Minibinder design against an acyl-CoA thioesterase

Target, an acyl-CoA thioesterase from Gammaproteobacteria: MRLTNSQTIMNWDYLEPYTSELNVTHSDIDGMGHANNTCYAIWCENCAWKHSEDLGLTLQDYQRLDRGVVVHKASYNYLLPAFENNQLMIATWLTNCDYKLRLERRFQVINLQTKQTLMKAHWLMICTVLSTGKPARFPSKFIEVYGSAIVPSK

Starting binder: QGELEMDVGRPLAPETEELLEANKKEALANYDALKKENPDKPPQELMLVRSYDEEKNTSQLTVFSVDPDGKLTVSQRESN

Here is the predicted structure of the unmutated complex.
């Protein structure tokens, strides 16, 4: 069996990515002529929200449960610049969960024209009570949704 | 609730210095690993760590930045 060219060309770090396409716009460009590094954080946040929604968690669920996840530690690795009108694909994975209060998420951004990885990110997230901001155990809904979405290691 | 605080709570005094050094090492290790994978195009590493001070009811953001030359800088910001 032969893989398609798109599957062969995309060098994702993990299996089963959640992916989203985006374009680099003029407003993303800083005075250095390429996308501001802060754009990647925004793209990661948007991608993470879309992924959680696709998994079945809604804003109403967070509000009803009075629980959410907040980023405790984030690492961004900037490998190559992005330029105006580049077409990018961002991928995200849930990679680890302690089934208590900690959840890990990873991201990778690839330029669709060059097939090169531009950025990788890693989030360590902690479950919190929304009304107080304090750490708290996952409600069972979070364990069901996030736990079933953890991807296998390579 | 005390159970949850114990799960997240860590010693603060030497932990602050030790945690800072551990995070510096982590940021540099992330940079080194990616540099090995991409020897011709050195990366940049940005690592952010949020901590929460219950007594002050404030959060603090520590930023660890490793530039393409491997130079580490550390800055801290306080937020609500």
């Amino acid at each position: 069996m032969r893989l398609t060219n798109s599957q062969t060309i995309m060098n994702w770090d993990y299996l089963e990515p959640y992916t989203s396409e985006l374009n680099v716009t003029h407003s993303d460009i800083d005075g250095m002529g390429h996308a501001n590094n802060t754009c990647y954080a925004i793209w990661c946040e948007n991608c993470a929200w879309k992924h959680s929604e696709d998994l079945g968690l809604t804003l109403q669920d967070y509000q009803r449960l009075d629980r959410g996840v907040v980023v405790h530690k984030a690492s961004y690795n900037y490998l190559l610049p992005a330029f105006e009108n580049n077409q990018l694909m961002i991928a995200t994975w849930l990679t680890n969960c302690d089934y208590k209060l900690r959840l890990e998420r990873r991201f990778q951004v690839i330029n669709l024209q060059t097939k090169q990885t531009l950025m990788k990110a890693h989030w360590l997230m902690i479950c919190t009570v929304l009304s107080t901001g304090k750490p708290a155990r996952f409600p069972s809904k979070f364990i069901e949704v996030y736990g079933s979405a953890i991807v296998p290691s390579k | 609730q005390g159970e949850l605080e114990m799960d997240v709570g860590r010693p603060l005094a030497p932990e602050t210095e030790e945690l800072l050094e551990a995070n510096k090492k982590e940021a540099l290790a992330n940079y080194d690993a990616l540099k090995k994978e991409n020897p011709d195009k050195p990366p940049q590493e940005l690592m952010l760590v949020r901590s929460y001070d219950e007594e002050k009811n404030t959060s603090q953001l520590t930023v660890f930045s490793v530039d393409p030359d491997g130079k580490l800088t550390v800055s801290q910001r306080e937020s609500n």

All structures and effects described here are predictions from a model, and none has been checked by experiment.

1. V49L/R50Q changes the binder's first strand, where Val49 rests against target Lys73, and Arg50 lies on target His72 and hydrogen-bonds to it. Predicted binding is about the same, and the starting design stays. Gln50 keeps the backbone bonds but loses the packing on His72, which Leu49 now touches along with Lys73. One contact may offset the other.

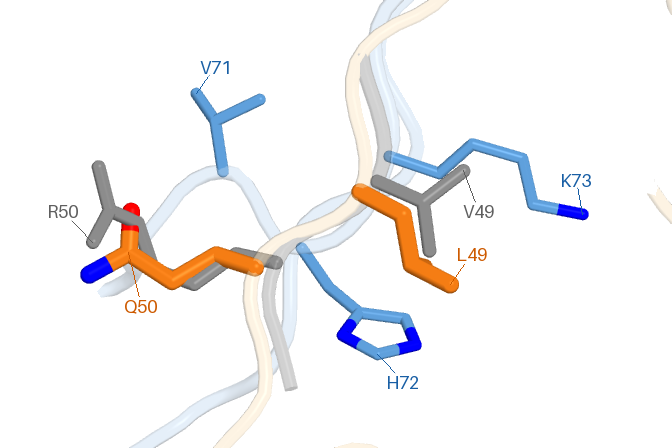
V49L/R50Q near target Val71, His72 and Lys73, with old side chains in gray, new ones in orange and target residues in blue. The close-ups each come from a single predicted structure, whose polar contacts are dashed; the description keeps to bonds found in a majority of the models.

2. L48Q replaces a strand leucine that packs against target Tyr76 and pairs its backbone with target Ala74. The variant is predicted to bind far worse, and no reliable bound structure emerges. A polar amide is probably a poor fit for this nonpolar site.

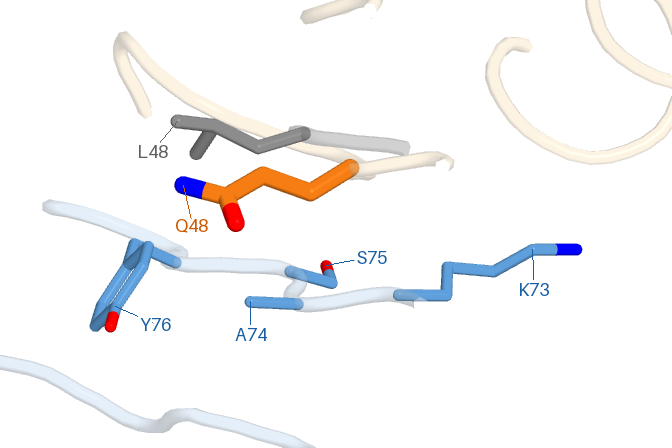
L48Q laid onto the earlier design's pose, beside target Lys73, Ala74, Ser75 and Tyr76.

3. In the binder's second helix, E26M replaces a glutamate that forms a salt bridge with target Lys73. The calculation strongly disfavors it and cannot place the binder with confidence. Methionine has no charge to offer the lysine, which suggests that this ion pair helps position the binder.

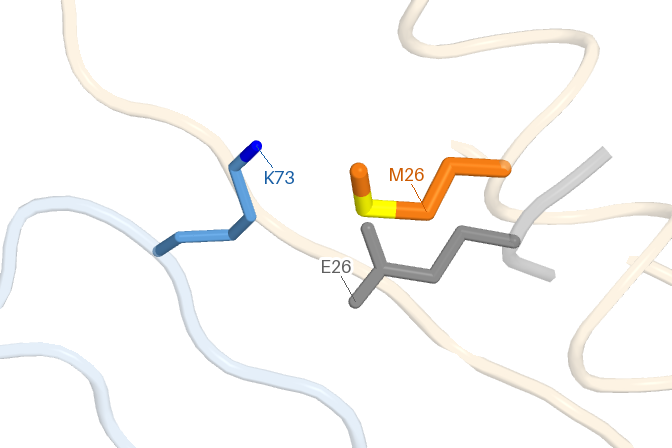
E26M beside target Lys73.

4. P11I/L46Q changes Pro11, a first-helix residue with no consistent target contact, and strand residue Leu46, which packs against target Tyr76 and Tyr78. The variant is predicted to bind better and becomes the best design so far, carrying both edits forward. Ile11 nestles against target His72, Leu101, Ile126 and Pro135, while Gln46 keeps the backbone bond to Tyr76 and hydrogen-bonds to Tyr78. Binder Glu3 gains a salt bridge to target Lys100, binder Asp7 switches from target Arg137 to Arg102, and binder Asn23 loses its bond to target Lys73. Covering a largely hydrophobic patch and adding a hydrogen bond could both help, but neither edit is tested alone.

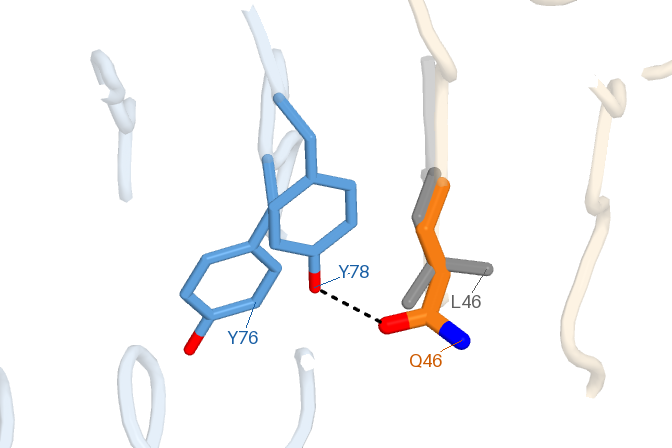
L46Q beside target Tyr76 and Tyr78.

5. E26R reverses the charge of the binder glutamate paired with target Lys73. The predicted effect is strongly negative. Arg26 finds no lasting partner, and the salt bridges from binder Glu3 to target Lys100 and binder Asp7 to target Arg102 disappear, with only some new packing in return. As with methionine, the missing negative charge is the likely cause, perhaps compounded here by repulsion.

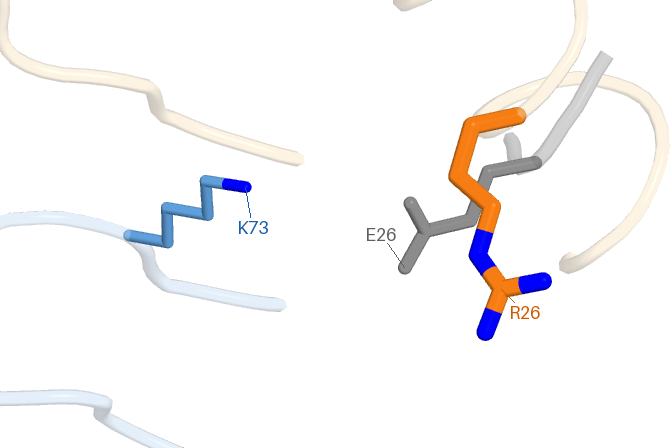
E26R beside target Lys73.

6. E26W/L48W puts tryptophans in place of the glutamate bridging to target Lys73 and the leucine against target Tyr76. This variant is inferior by the score. Trp26 lies on target Ser75, and Trp48 contacts target Val71 and Ala74 instead of Tyr76. Binder Glu45 and Gln46 lose their side-chain hydrogen bonds to the target. The new packing apparently cannot repay the lost polar contacts, though the cost cannot be divided between the edits.

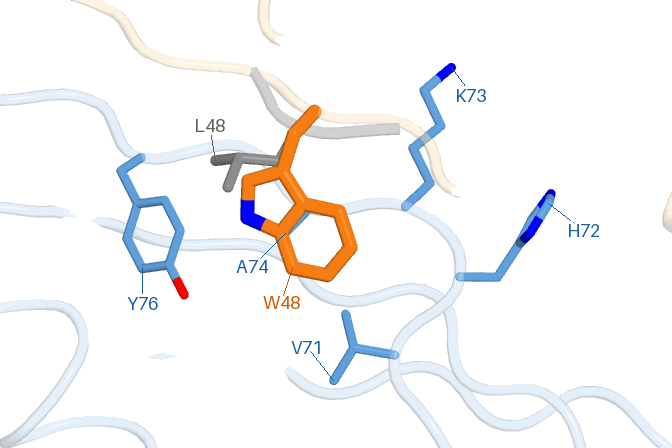
L48W among target Val71, His72, Lys73, Ala74 and Tyr76.

7. V8L/L48V enlarges first-helix Val8, which touches target Pro135, and shortens Leu48, which touches target Tyr76. The calculation shows no clear preference, so neither edit is kept. Leu8 still meets Pro135, and Val48 retains the backbone bond to target Ala74 but no longer packs on Tyr76. That packing seems dispensable here, perhaps because valine is still hydrophobic and suits a strand.

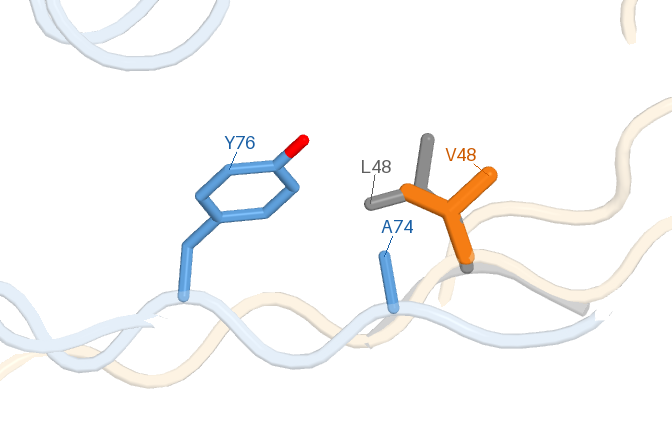
L48V beside target Ala74 and Tyr76.

8. Q44L/R50E alters both ends of the binder's paired strand, where Gln44 lies against target Tyr78 and Arg50 against target His72. Binding is predicted to be much worse. Both positions keep their backbone bonds, and Leu44 still packs on Tyr78, but Glu50 does not pack on His72. Gln50 lost that packing too without an overall penalty, so the contacts do not explain the drop. The charge reversal or the leucine could be responsible.

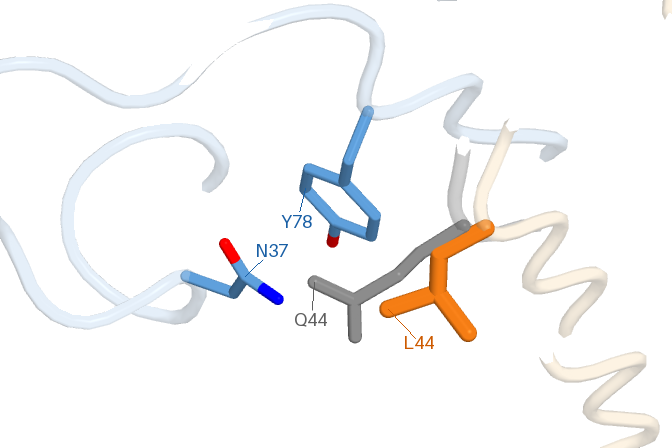
Q44L near target Asn37 and Tyr78.

9. E45D removes one methylene from a strand glutamate that hydrogen-bonds to target Ser75. By the score, the variant is far inferior. Asp45 bonds to target Asn77 instead, and binder Asp7 loses its packing on target Arg102. These changes look small for such a loss. Aspartate's low preference for strands may contribute.

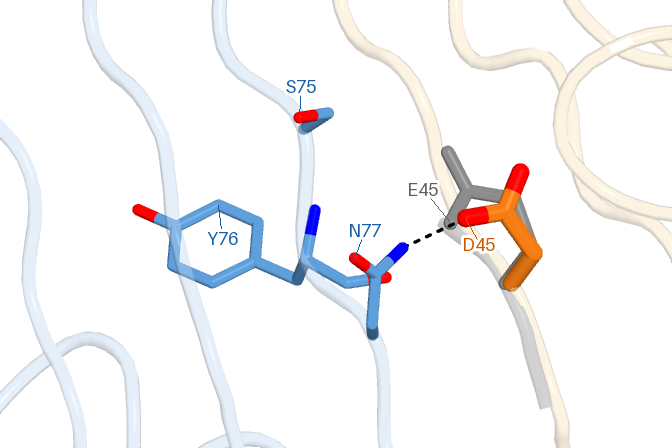
E45D beside target Ser75, Tyr76 and Asn77.

10. V8F/Q44E replaces the valine on target Pro135 and the glutamine on target Tyr78. The predicted effect is neutral, and the best design so far is unchanged. Phe8 extends its contacts to target Leu101 and Ala136, while Glu44 preserves both the backbone bond and the packing at Tyr78. Either the extra contacts add little or the new charge cancels their benefit.

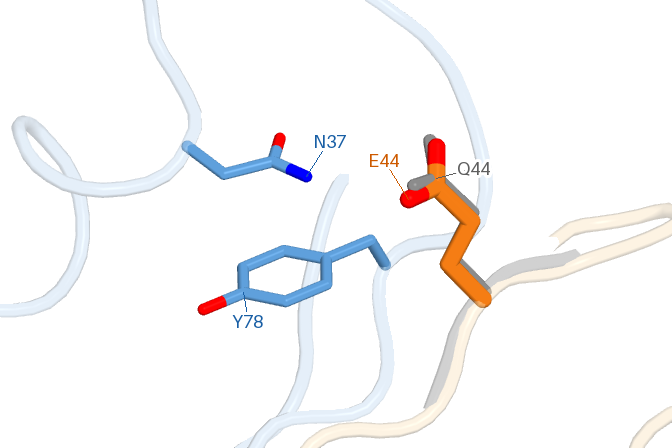
Q44E near target Asn37 and Tyr78.

11. D7Y/L48A replaces the first-helix aspartate that bridges to target Lys100 and Arg102, and trims the leucine against target Tyr76. The calculation disfavors the pair. The binder shifts, bringing Tyr7 against target Leu130 and breaking the salt bridge between binder Glu3 and target Lys100. Ala48 keeps only its backbone bond. Losing the helix's ion pairs and losing hydrophobic bulk on the strand are both plausible causes.

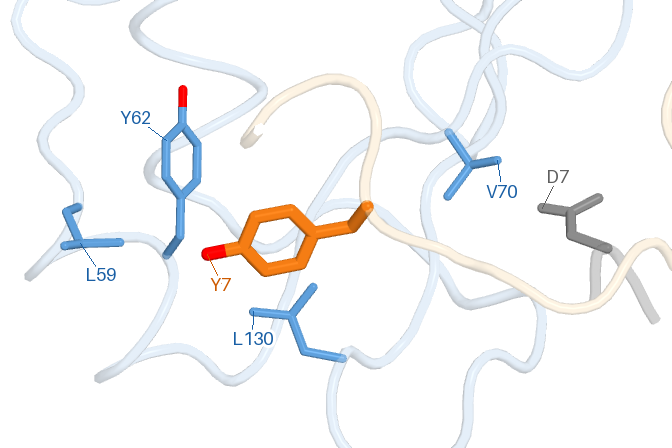
D7Y near target Leu59, Tyr62, Val70 and Leu130, with the old binder laid onto the new pose.

12. E26K/E45P replaces two glutamates, one paired with target Lys73 and the other hydrogen-bonded to target Ser75. The variant is predicted to bind far worse, with no dependable binding position. Lys26 would face a like charge, and proline, lacking a backbone NH, tends to disrupt strands. Either could be enough.

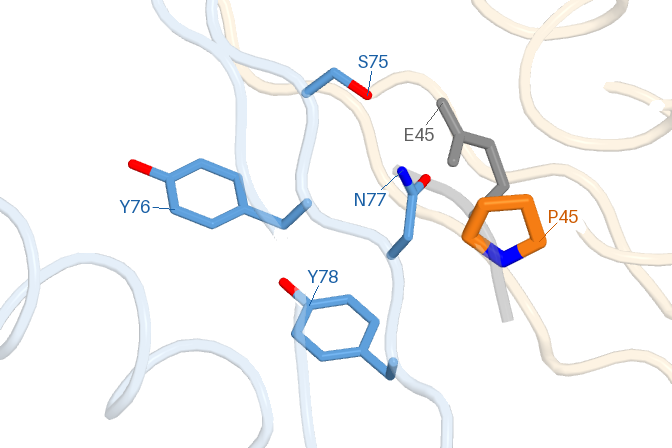
E45P beside target Ser75, Tyr76, Asn77 and Tyr78.

13. N30H/E45L changes second-helix Asn30, which only grazes target Ser75, and Glu45, which hydrogen-bonds to the same serine. The score hardly distinguishes it from the best design so far, and the edits are dropped. His30 remains marginal, while Leu45 packs against target Asn77. The Ser75 bond therefore seems replaceable. Leucine suits a strand better than aspartate or proline, which may explain the contrast.

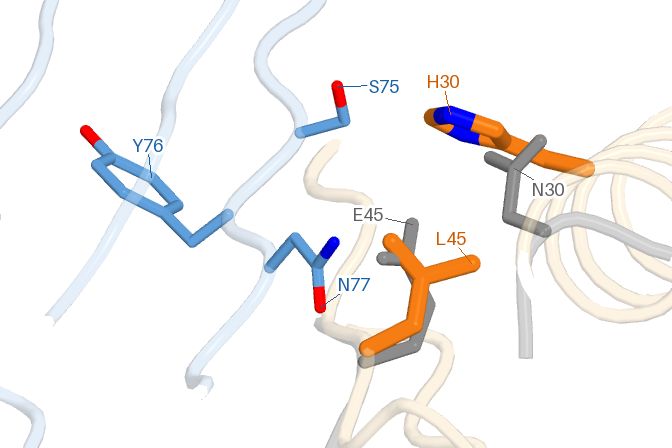
N30H/E45L near target Ser75, Tyr76 and Asn77.

14. L12F puts an aromatic ring in place of a first-helix leucine resting on target Pro135. Predicted binding is essentially unchanged, and leucine stays. Phe12 touches the same proline and gains no other partner, so the added bulk seems to have nothing further to cover.

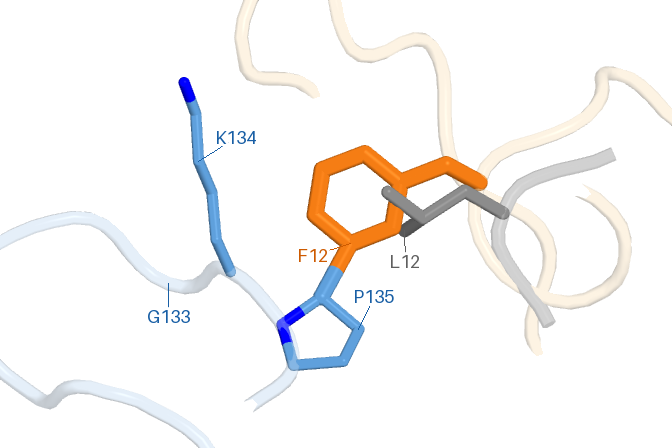
L12F beside target Gly133, Lys134 and Pro135.

15. Q46W/L48E replaces the glutamine hydrogen-bonded to target Tyr78 and the leucine against target Tyr76. The predicted effect is large and negative. Trp46 packs on both tyrosines but gives up the side-chain hydrogen bond, and Glu48 retains only its backbone bond. The binder shifts, and its Glu3 loses the bridge to target Lys100. A charge at position 48 is a likely problem, given the result with glutamine there, although the tryptophan may add to it.

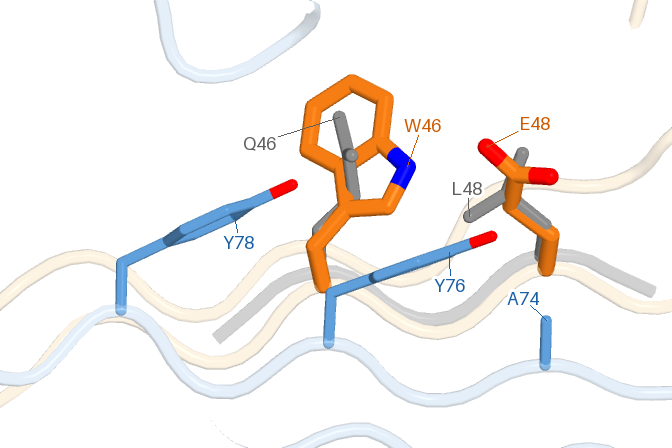
Q46W/L48E beside target Ala74, Tyr76 and Tyr78.

16. P43A changes a loop proline just before the binder's first strand, in only faint contact with target Tyr78 and Leu79. The calculation favors the variant, making it the best design so far. Ala43 is just as peripheral, but binder Leu34 and Asn38 gain packing against target Leu79. The benefit is probably indirect, with a less constrained loop letting its neighbors settle onto the target.

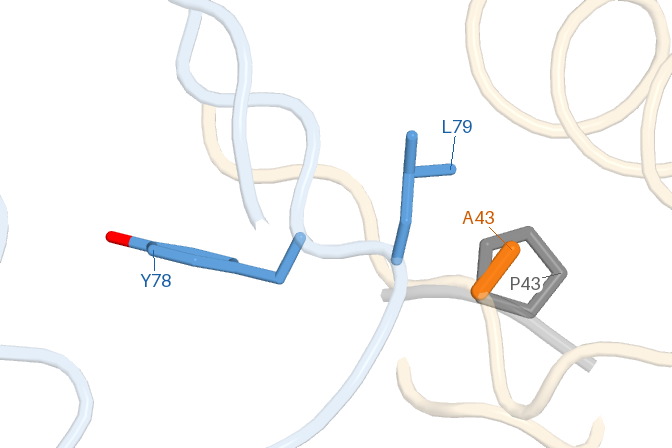
P43A beside target Tyr78 and Leu79.

The best design overall carries P11I/P43A/L46Q. It is predicted to bind far better than the starting design, and its interface is modelled with confidence.

Final binder: QGELEMDVGRILAPETEELLEANKKEALANYDALKKENPDKPAQEQMLVRSYDEEKNTSQLTVFSVDPDGKLTVSQRESN

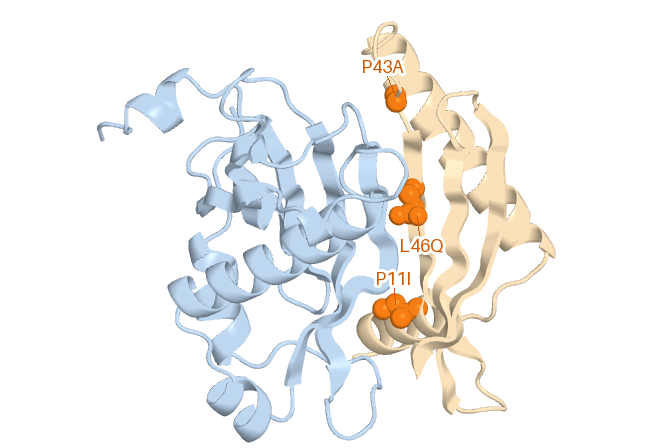
The final complex, with the target in pale blue, the binder in pale orange and side chains that differ from the start as orange spheres.

The predictions favor a binder that pairs a strand with the target's, joining the backbones of binder positions 44, 46, 48 and 50 to target Tyr78, Tyr76, Ala74 and His72. Position 48 does best with a medium-sized hydrophobic residue, leucine or valine. Glutamine at 46 supplies a hydrogen bond to target Tyr78, and position 45 accepts glutamate or leucine. Alanine is preferred to proline at 43, where the nearby binder residues close onto target Leu79.

On the helices, the calculations favor acidic side chains facing the target's basic ones. The clearest case is binder Glu26 opposite target Lys73, since every variant replacing it fares worse. Binder Glu3 and Asp7 play a similar role at target Lys100 and Arg102, on less direct evidence. Binder Ile11, introduced together with Gln46, covers the patch formed by target His72, Leu101, Ile126 and Pro135, whereas larger side chains at binder positions 8 and 12 bring no evident gain.

The predictions argue against losing the negative charge at binder position 26, a polar residue at 48 and aspartate at 45. Proline at 45, tyrosine at 7, and leucine at 44 with glutamate at 50 also call for caution, although these appear only in disfavored pairs of edits.